The surface we want to cover belongs to an SseB N-terminal domain-containing protein from Chloroflexota. It is a patch of helices and loops, with aromatic and aliphatic side chains in the middle and charges around the rim.

The target sequence: MFATLLDPAAFSSEPESNAAIHFVECPELTDAEPTSRDHLAERMAALAGVHRALLPVGGNLVGMTRDEWLQIPAESLVINPIRDPESWRAAATWPGDRGLILALVPAPGDEAAEPLEILLWAVRYAASLGGRGLDRVGVAGMLPIAKGAPDPAEAEKRIALLERLVELSAANEETLRAELDPRAFQPIKRPSR

Our starting binder, a 63-residue miniprotein: MAKFKFDDDDDDDDSEEINALLARLKKILEVVREIFGDDDEEYIEAFYGLLIIIFEKQKEEEQ

Computed backbone of the complex, before any changes:
Amino acid sequence: MFATLLDPAAFSSEPESNAAIHFVECPELTDAEPTSRDHLAERMAALAGVHRALLPVGGNLVGMTRDEWLQIPAESLVINPIRDPESWRAAATWPGDRGLILALVPAPGDEAAEPLEILLWAVRYAASLGGRGLDRVGVAGMLPIAKGAPDPAEAEKRIALLERLVELSAANEETLRAELDPRAFQPIKRPSR
Amino acid sequence: MAKFKFDDDDDDDDSEEINALLARLKKILEVVREIFGDDDEEYIEAFYGLLIIIFEKQKEEEQ
């Protein structure tokens, strides 16, 4: 499992030079632009050779069948499973051998960060779906922008939160019970499906 | 819905934030039960535990 910050200025065109993942803005996956999915598949095919992550933008993520997902070449899908609850429908059909990236930390503003227990629940549930495992789950936050430029202090706080979440996701039950409210977690009892 | 109601009388400034969070969490639960059904009951039970923690945290902040 990994953590990253999403830079809105970089989403649409070029991989980060040393980044493992290239995020591709995909309004075609939302109710804002439902008609252009064939062009999305062509765009994604042109980016072969990197880890390509579908990033839905501009609207709410619409449900797709597994066969429809398989038409789109991509290694990962970004969802916001706390602020867009319908995105769990996409997770239900997203192939289990592909990555699922959870956008759990919003941009700075009028939104408070969710309690860590809620974020950890989303990670563990995403890892259980489709036999995906933690190795195919990522966590992300929005790169904080102030006055048109990145805010390094806020970025550092968000990275620290995401890295904390990565650490807890790999922790054993004794550690989780010591550091979190024990009412907030259930051990994963089933192996990967 | 009654599972999520506290017995305290909240004022408007904290109630709006808590109500928005509860509405999102209730919708997540609804979607998860509708799509995944009983196969994910253990994760759904953990989600109820999260709701209890949120209600108790909100009560502590109001004191």

Two binder helices lie across the target's Trp88, Ile118, Trp121 and Tyr125, with its Arg89 and Arg183 toward the edges. Residues numbered up to 63 are the binder's, and higher numbers are the target's. Every structure and binding outcome here comes from computation, not measurement. Each variant is built on, and compared with, the best design so far, which we call the reference.

## Position 34

We begin with Glu34 to Gln, on the first helix, where the glutamate forms a salt bridge with the target's Arg89. The variant shows essentially unchanged predicted binding. Gln34 hydrogen bonds to the same arginine, so a neutral polar partner seems sufficient here. We keep the starting design.

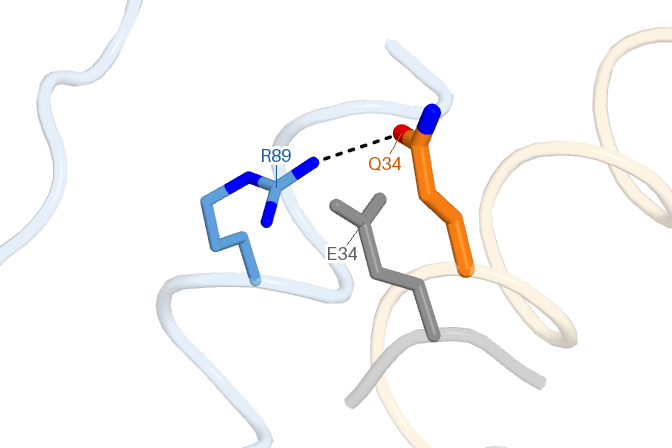
Glu34 to Gln beside Arg89, with the old side chain in gray, the new one in orange and target residues in blue. Only one of the repeated predictions is pictured each time, with dashes for its possible hydrogen bonds; the text counts only contacts that most of the models share.

## Positions 21 and 50

Next come Leu21 to Tyr and Leu50 to Glu. Leu21 only grazes Glu114, while Leu50, on the second helix, rests against Glu117, Ile118, Trp121 and Ala184. The pair is predicted to reduce affinity, and we drop it. The model cannot place this binder reliably. Burying a carboxylate near Glu117 is a plausible cost, though neither swap is tested alone.

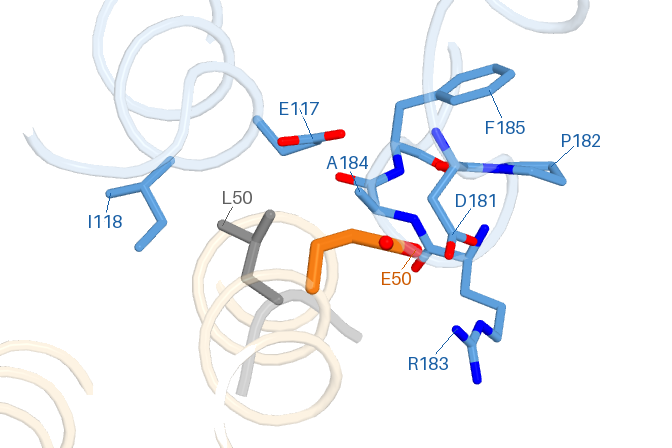
Leu50 to Glu, laid onto the reference pose, with Glu117, Ile118 and Ala184.

## Positions 24 and 25

Now we try Arg24 to Gln with Leu25 to Ala. Arg24 pairs with Glu114 and lies against the similarly charged Arg83, and Leu25 contacts Ile118. Per the model, binding moves downward, so the reference stays. No dependable pose emerges. Losing the salt bridge, shrinking the hydrophobic cover over Ile118, or both could be responsible.

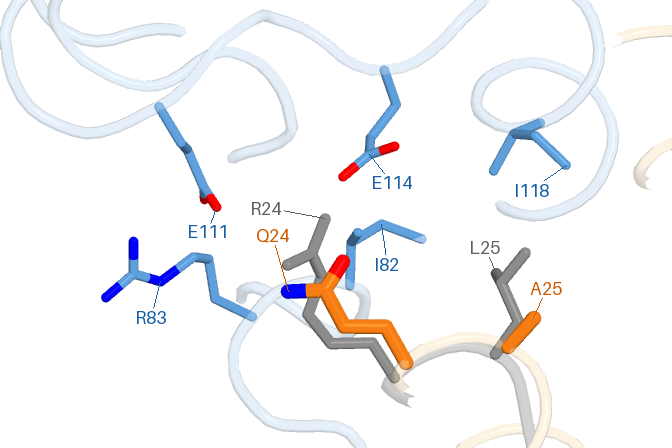
Arg24 to Gln and Leu25 to Ala, with Arg83, Glu114 and Ile118.

## Positions 24, 27, 31 and 43

This variant combines Arg24 to Leu, Lys27 to Arg, Val31 to Asp and Tyr43 to Leu. Arg24 pairs with Glu114, Lys27 pairs with Glu86, and Val31 leans on Arg89. Tyr43 makes a backbone hydrogen bond with Trp121 and sits against Arg124, Tyr125, Ser128 and Ile188. Predicted binding is reduced, and none of the swaps is kept. With an uncertain pose and changes on both helices, we cannot single out a cause.

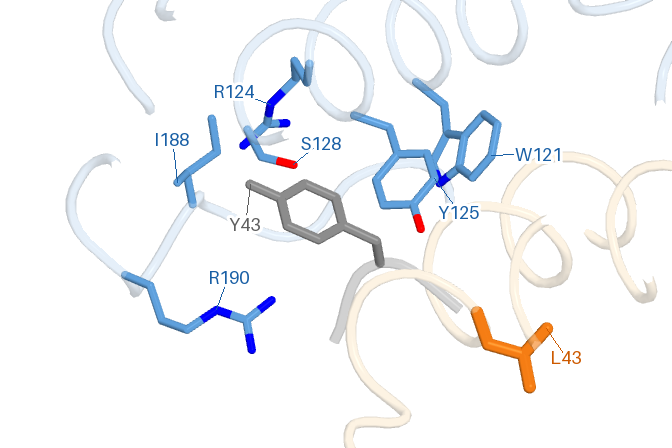
Tyr43 to Leu, laid onto the reference pose, with Trp121, Arg124, Tyr125 and Ser128.

## Positions 18 and 21

Early in the first helix, we make Ile18 to Phe and Leu21 to Phe. Ile18 has no consistent partner, and Leu21 just brushes Glu114. This variant shows improved binding in the model and becomes the reference. Phe21 settles against Glu114 and Pro115, and Phe47 now reaches Ile118, while Phe18 still makes no regular contact. An aromatic ring against proline is an attractive explanation, but the swaps arrive together and share the credit.

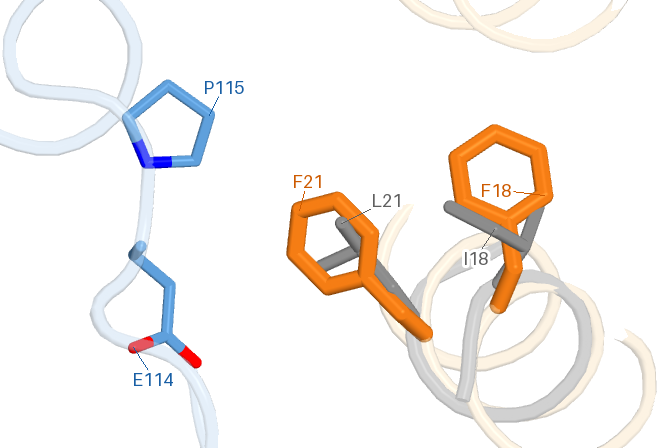
Ile18 to Phe and Leu21 to Phe, with Glu114 and Pro115.

## Position 46

On the second helix we swap Ala46 to Glu, where the alanine now makes only glancing contact with Trp121. The swap is predicted to enhance affinity, and we carry it forward. Glu46 lightly touches Trp121, Arg124, Phe185 and Gln186, and Leu50 picks up Phe185. A negative charge near Arg124 may help, but no salt bridge appears, and these faint contacts don't fully explain the gain.

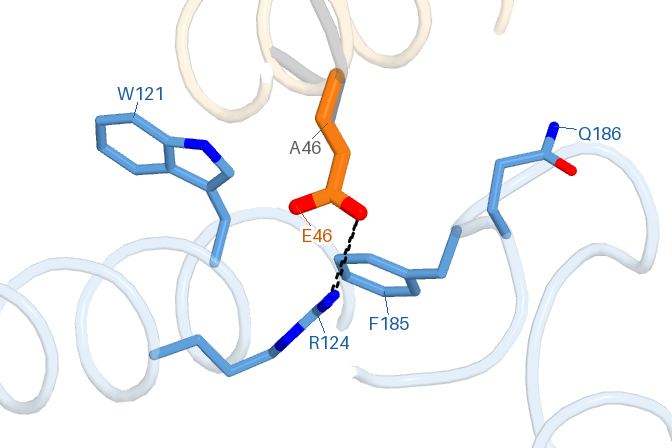
Ala46 to Glu, with Trp121, Arg124, Phe185 and Gln186.

## Positions 3, 5, 42 and 53

Here we have Lys3 to Asn, Lys5 to Asn, Glu42 to Asp and Ile53 to Glu. The lysines sit in a loop with no lasting target contact, Glu42 skims Lys189, and Ile53 lies along Asp181, Arg183 and Ala184. Modelled binding falls sharply, and the variant is set aside. It has no trustworthy pose. One suspect is Glu53, which replaces hydrophobic packing with an acid close to Asp181, though the other swaps may contribute.

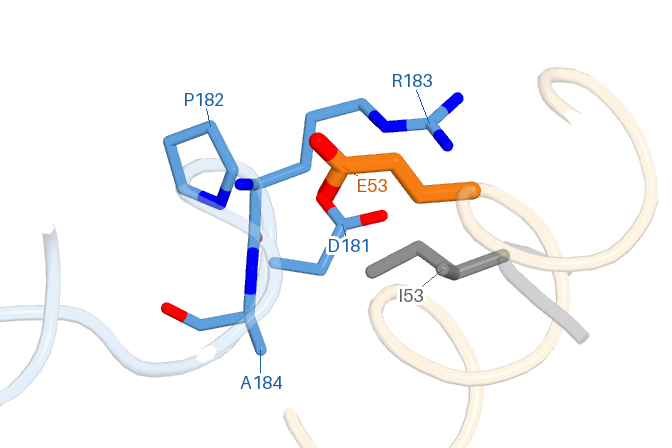
Ile53 to Glu, laid onto the reference pose, with Asp181, Arg183 and Ala184.

## Position 49

Consider Gly49 to His, at a second-helix site with no regular target contact. The prediction is improved binding, which gives us a new reference. His49 hydrogen bonds to the backbone of Arg183 and rests on Ile188. Elsewhere, Glu60 gains a salt bridge with Arg183, while Leu50 lets go of Ala184 and Phe185. The histidine probably reaches surface that glycine cannot, and replacing glycine may also steady the helix.

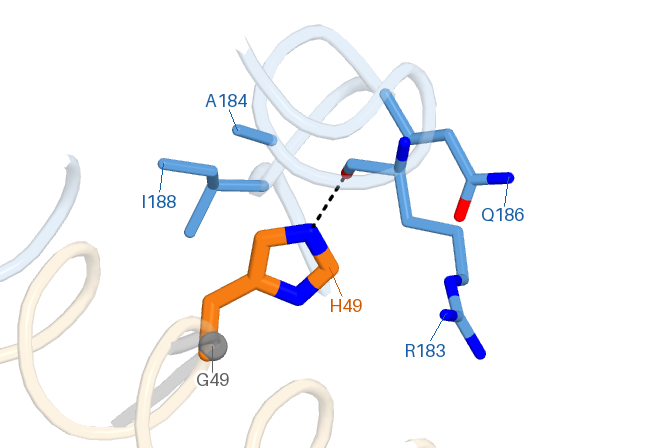
Gly49 to His, with Arg183, Ala184, Gln186 and Ile188.

## Position 35

Back on the first helix, we make Ile35 to Glu. The isoleucine contacts Trp88, Arg89 and Ala92. The variant shows about the same computed binding, so Ile35 stays. Glu35 gives up Trp88 and Ala92 but still lies against Arg89 and adds a salt bridge to it. The new charge pairing apparently offsets the lost packing.

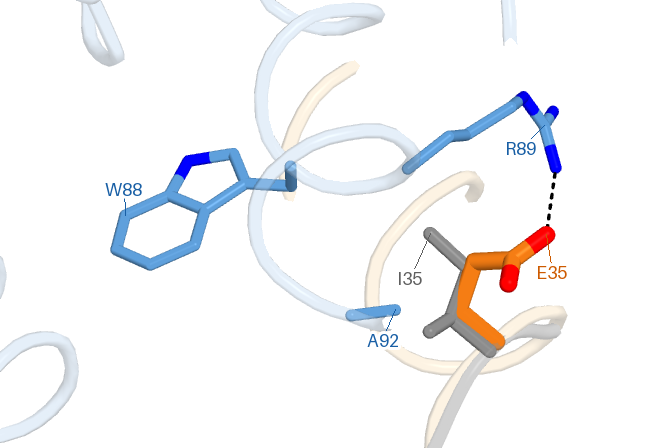
Ile35 to Glu, with Trp88, Arg89 and Ala92.

## Position 43

Now take Tyr43 to Gln. The tyrosine has its backbone hydrogen bond with Trp121 and lies across Arg124, Tyr125 and Ser128. This swap is predicted to preserve affinity, and the reference stands. Gln43 retains the hydrogen bond and the contact with Tyr125, although the first helix loses some contacts, including the bridge from Arg24 to Glu114. The aromatic ring itself therefore seems dispensable.

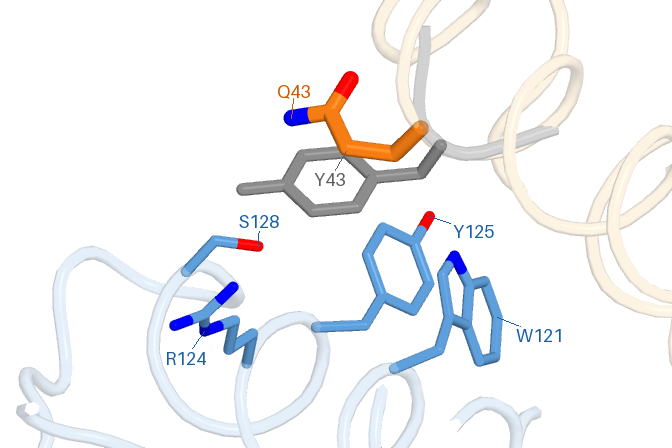
Tyr43 to Gln, with Trp121, Arg124, Tyr125 and Ser128.

## Position 32

We turn to Val32 to Tyr, where the valine nestles against Trp88 and Tyr125. In the model, binding moves steeply downward, and we keep the valine. The variant cannot be positioned with confidence. Most likely, the space beside these target rings suits a compact side chain, and a tyrosine pushes the helix away.

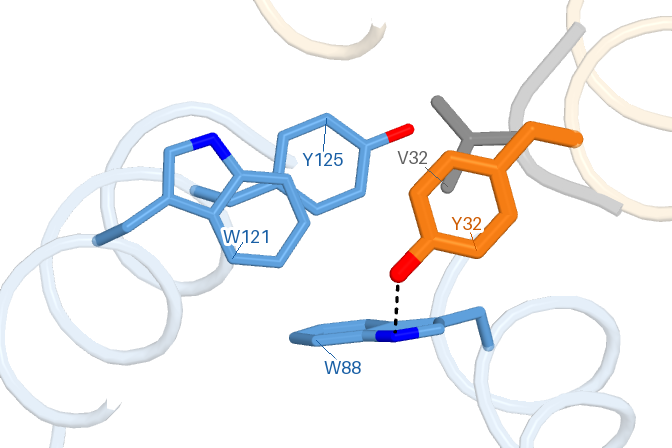
Val32 to Tyr, with Trp88, Trp121 and Tyr125.

## Position 25

Leu25 to Ile exchanges one isomer for another at the contact with Ile118. Predicted binding is greatly reduced, so Leu25 remains. Ile25 hardly reaches Ile118, although His49 gains a contact with Ala184. Isoleucine branches closer to the backbone and is less favorable in a helix, so shape may matter as much as hydrophobicity. Even so, the contacts explain only part of such a large drop.

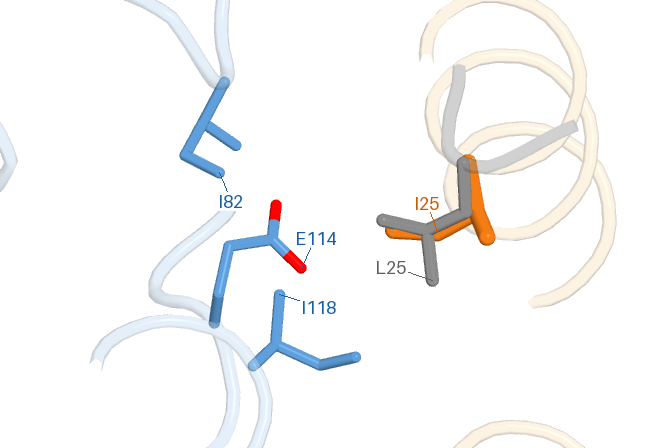
Leu25 to Ile, with Ile82, Glu114 and Ile118.

## Position 17

Glu17 to Tyr changes a first-helix residue that has no stable partner on the target. The variant shows reduced binding in the model and is discarded. Tyr17 merely grazes Glu111 and Ala112. The ring seems to find little to pack against, but the contacts don't tell us why the prediction worsens.

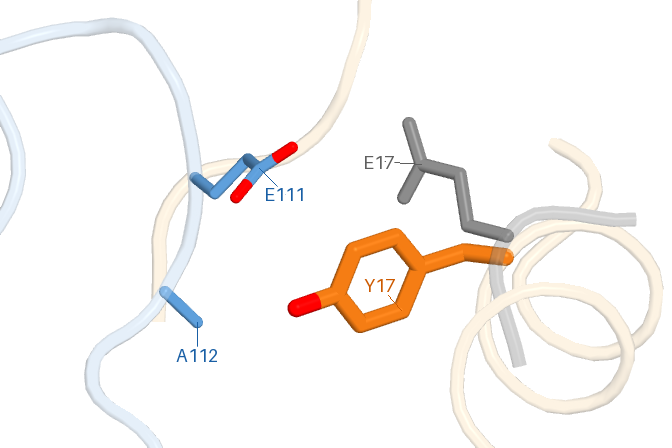
Glu17 to Tyr, with Glu111 and Ala112.

## Positions 31 and 43

Next we pair Val31 to Arg with Tyr43 to Arg. Val31 contacts Glu86 and Arg89, and Tyr43 sits by Trp121, Arg124, Tyr125 and Ser128. Together they are predicted to reduce affinity severely, and we keep neither. There is no reliable pose to inspect. Each swap would put a positive charge beside a target arginine, Arg89 or Arg124, so repulsion at either site is a reasonable guess.

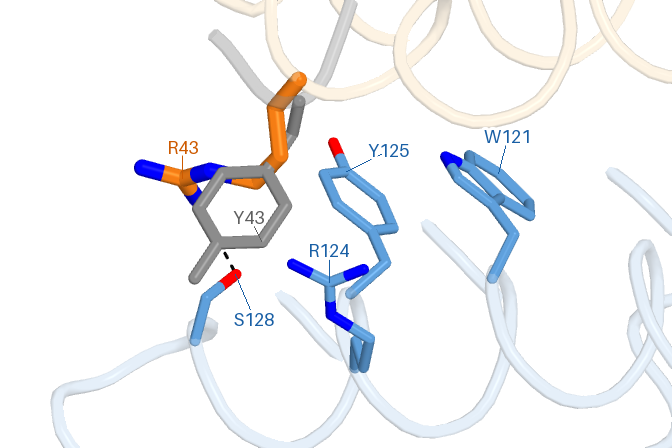
Tyr43 to Arg, with Trp121, Arg124, Tyr125 and Ser128.

## Positions 27, 51, 56 and 57

This variant carries Lys27 to Arg, Leu51 to Ile, Glu56 to Gln and Lys57 to Arg. Lys27 rests on Pro85 and pairs with Glu86, and Leu51 has no regular contact. Glu56 forms a salt bridge with Arg183, and Lys57 lies against that same arginine. Per the model, binding moves upward, and all four swaps enter the reference.

Arg57 now bridges to Glu117 and Asp181, and Leu50 regains Ala184. Arg27 keeps the lysine's partners but comes close to the positive Arg89. Gln56 only brushes Arg183, and Ile51 stays out of contact. Arginine meeting an acidic patch is the most visible gain, though no variant isolates it.

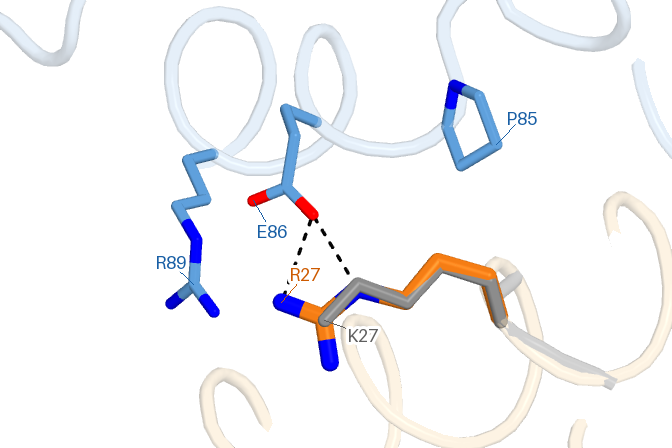
Lys27 to Arg, with Pro85, Glu86 and Arg89.

## Position 53

Ile53 to Val trims a side chain that contacts Arg183 and Ala184. Binding is predicted to be about unchanged, and we retain the isoleucine. Val53 loses Ala184 but holds on to Arg183, which suggests that a smaller hydrophobic residue is enough here.

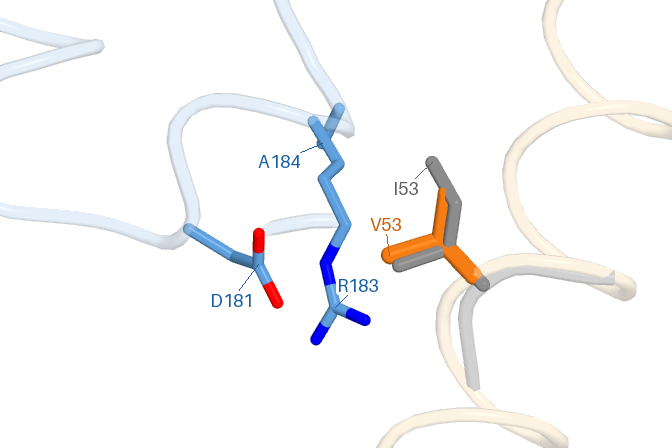
Ile53 to Val, with Asp181, Arg183 and Ala184.

## Positions 24, 27, 43 and 60

Now we combine Arg24 to Tyr, Arg27 to Tyr, Tyr43 to Glu and Glu60 to Asp. Arg24 lies on Arg83 and Pro85, Arg27 pairs with Glu86, Tyr43 sits by Trp121 and Tyr125, and Glu60 pairs with Arg183. The variant shows far weaker predicted binding and is not kept. Its pose is unresolved. Tyr27 cannot form a salt bridge, and the shorter Asp60 may not reach its partner, but the individual effects are unknown.

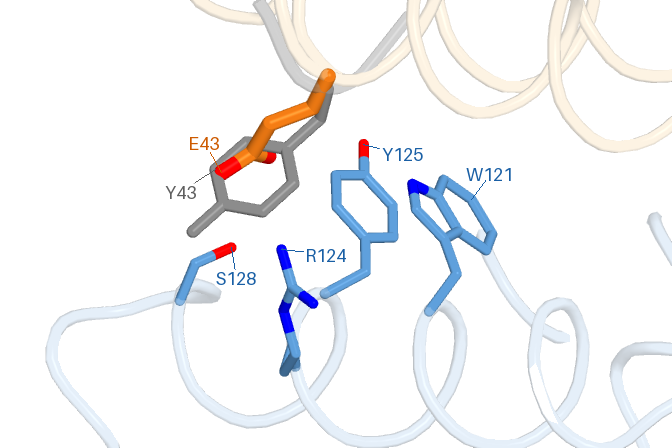
Tyr43 to Glu, with Trp121, Arg124, Tyr125 and Ser128.

## Positions 27, 34, 53 and 60

Here the swaps are Arg27 to Tyr, Glu34 to Trp, Ile53 to Lys and Glu60 to Gln. The old residues at 27, 34 and 60 form salt bridges with Glu86, Arg89 and Arg183, respectively, and Ile53 contacts Arg183 and Ala184. The set is predicted to reduce affinity drastically, so the reference holds. The model finds no convincing placement. Removing those charge pairs while putting a lysine beside Arg183 could plausibly add up to this loss.

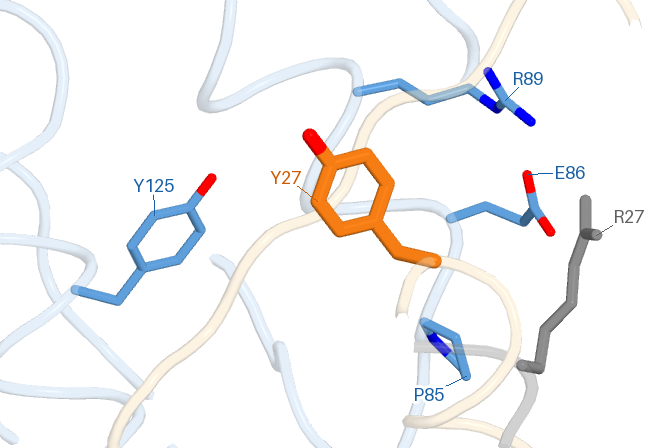
Arg27 to Tyr, laid onto the reference pose, with Pro85, Glu86 and Arg89.

## The design and its interface

The best design overall carries Phe18, Phe21, Arg27, Glu46, His49, Ile51, Gln56 and Arg57. It is predicted to bind far better than the start, with a confidently modelled interface.

Its sequence: MAKFKFDDDDDDDDSEEFNAFLARLKRILEVVREIFGDDDEEYIEEFYHLIIIIFQRQKEEEQ

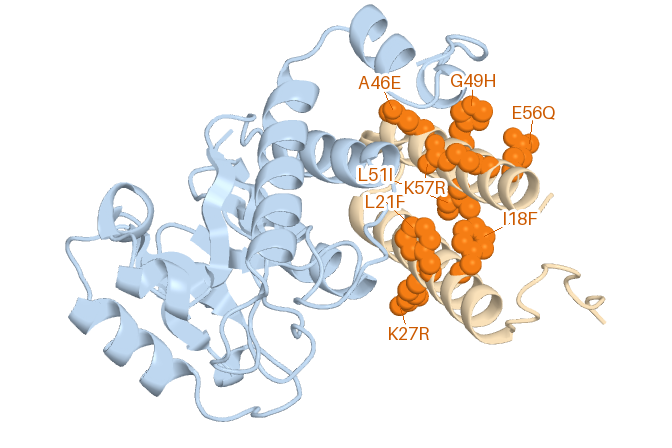
The final complex, with the target in pale blue, the binder in pale orange and side chains that differ from the start as orange spheres.

So what does this target want? The predictions favor a closely fitted hydrophobic center, with leucine at 25 against Ile118 and a compact valine at 32 against Trp88 and Tyr125. Ile28, Phe36, Phe47, Leu50 and Ile54 complete that center, though none is varied alone.

Around it, they favor glutamate at 46 and histidine at 49, which reaches the backbone of Arg183. Phenylalanine at 21 against Pro115 and arginine at 57 toward Glu117 and Asp181 also look useful, each as part of a group of swaps. The best design keeps complementary charges at the rim, with Arg27 facing Glu86 and Glu60 facing Arg183. There is latitude for glutamine at 34 or 43, glutamate at 35 and valine at 53.

The predictions argue against a bulky ring at 32, isoleucine at 25 and tyrosine at 17. Less certainly, since the evidence comes from combined swaps, they disfavor charges at 31, 43, 50 and 53, and giving up several rim salt bridges at once.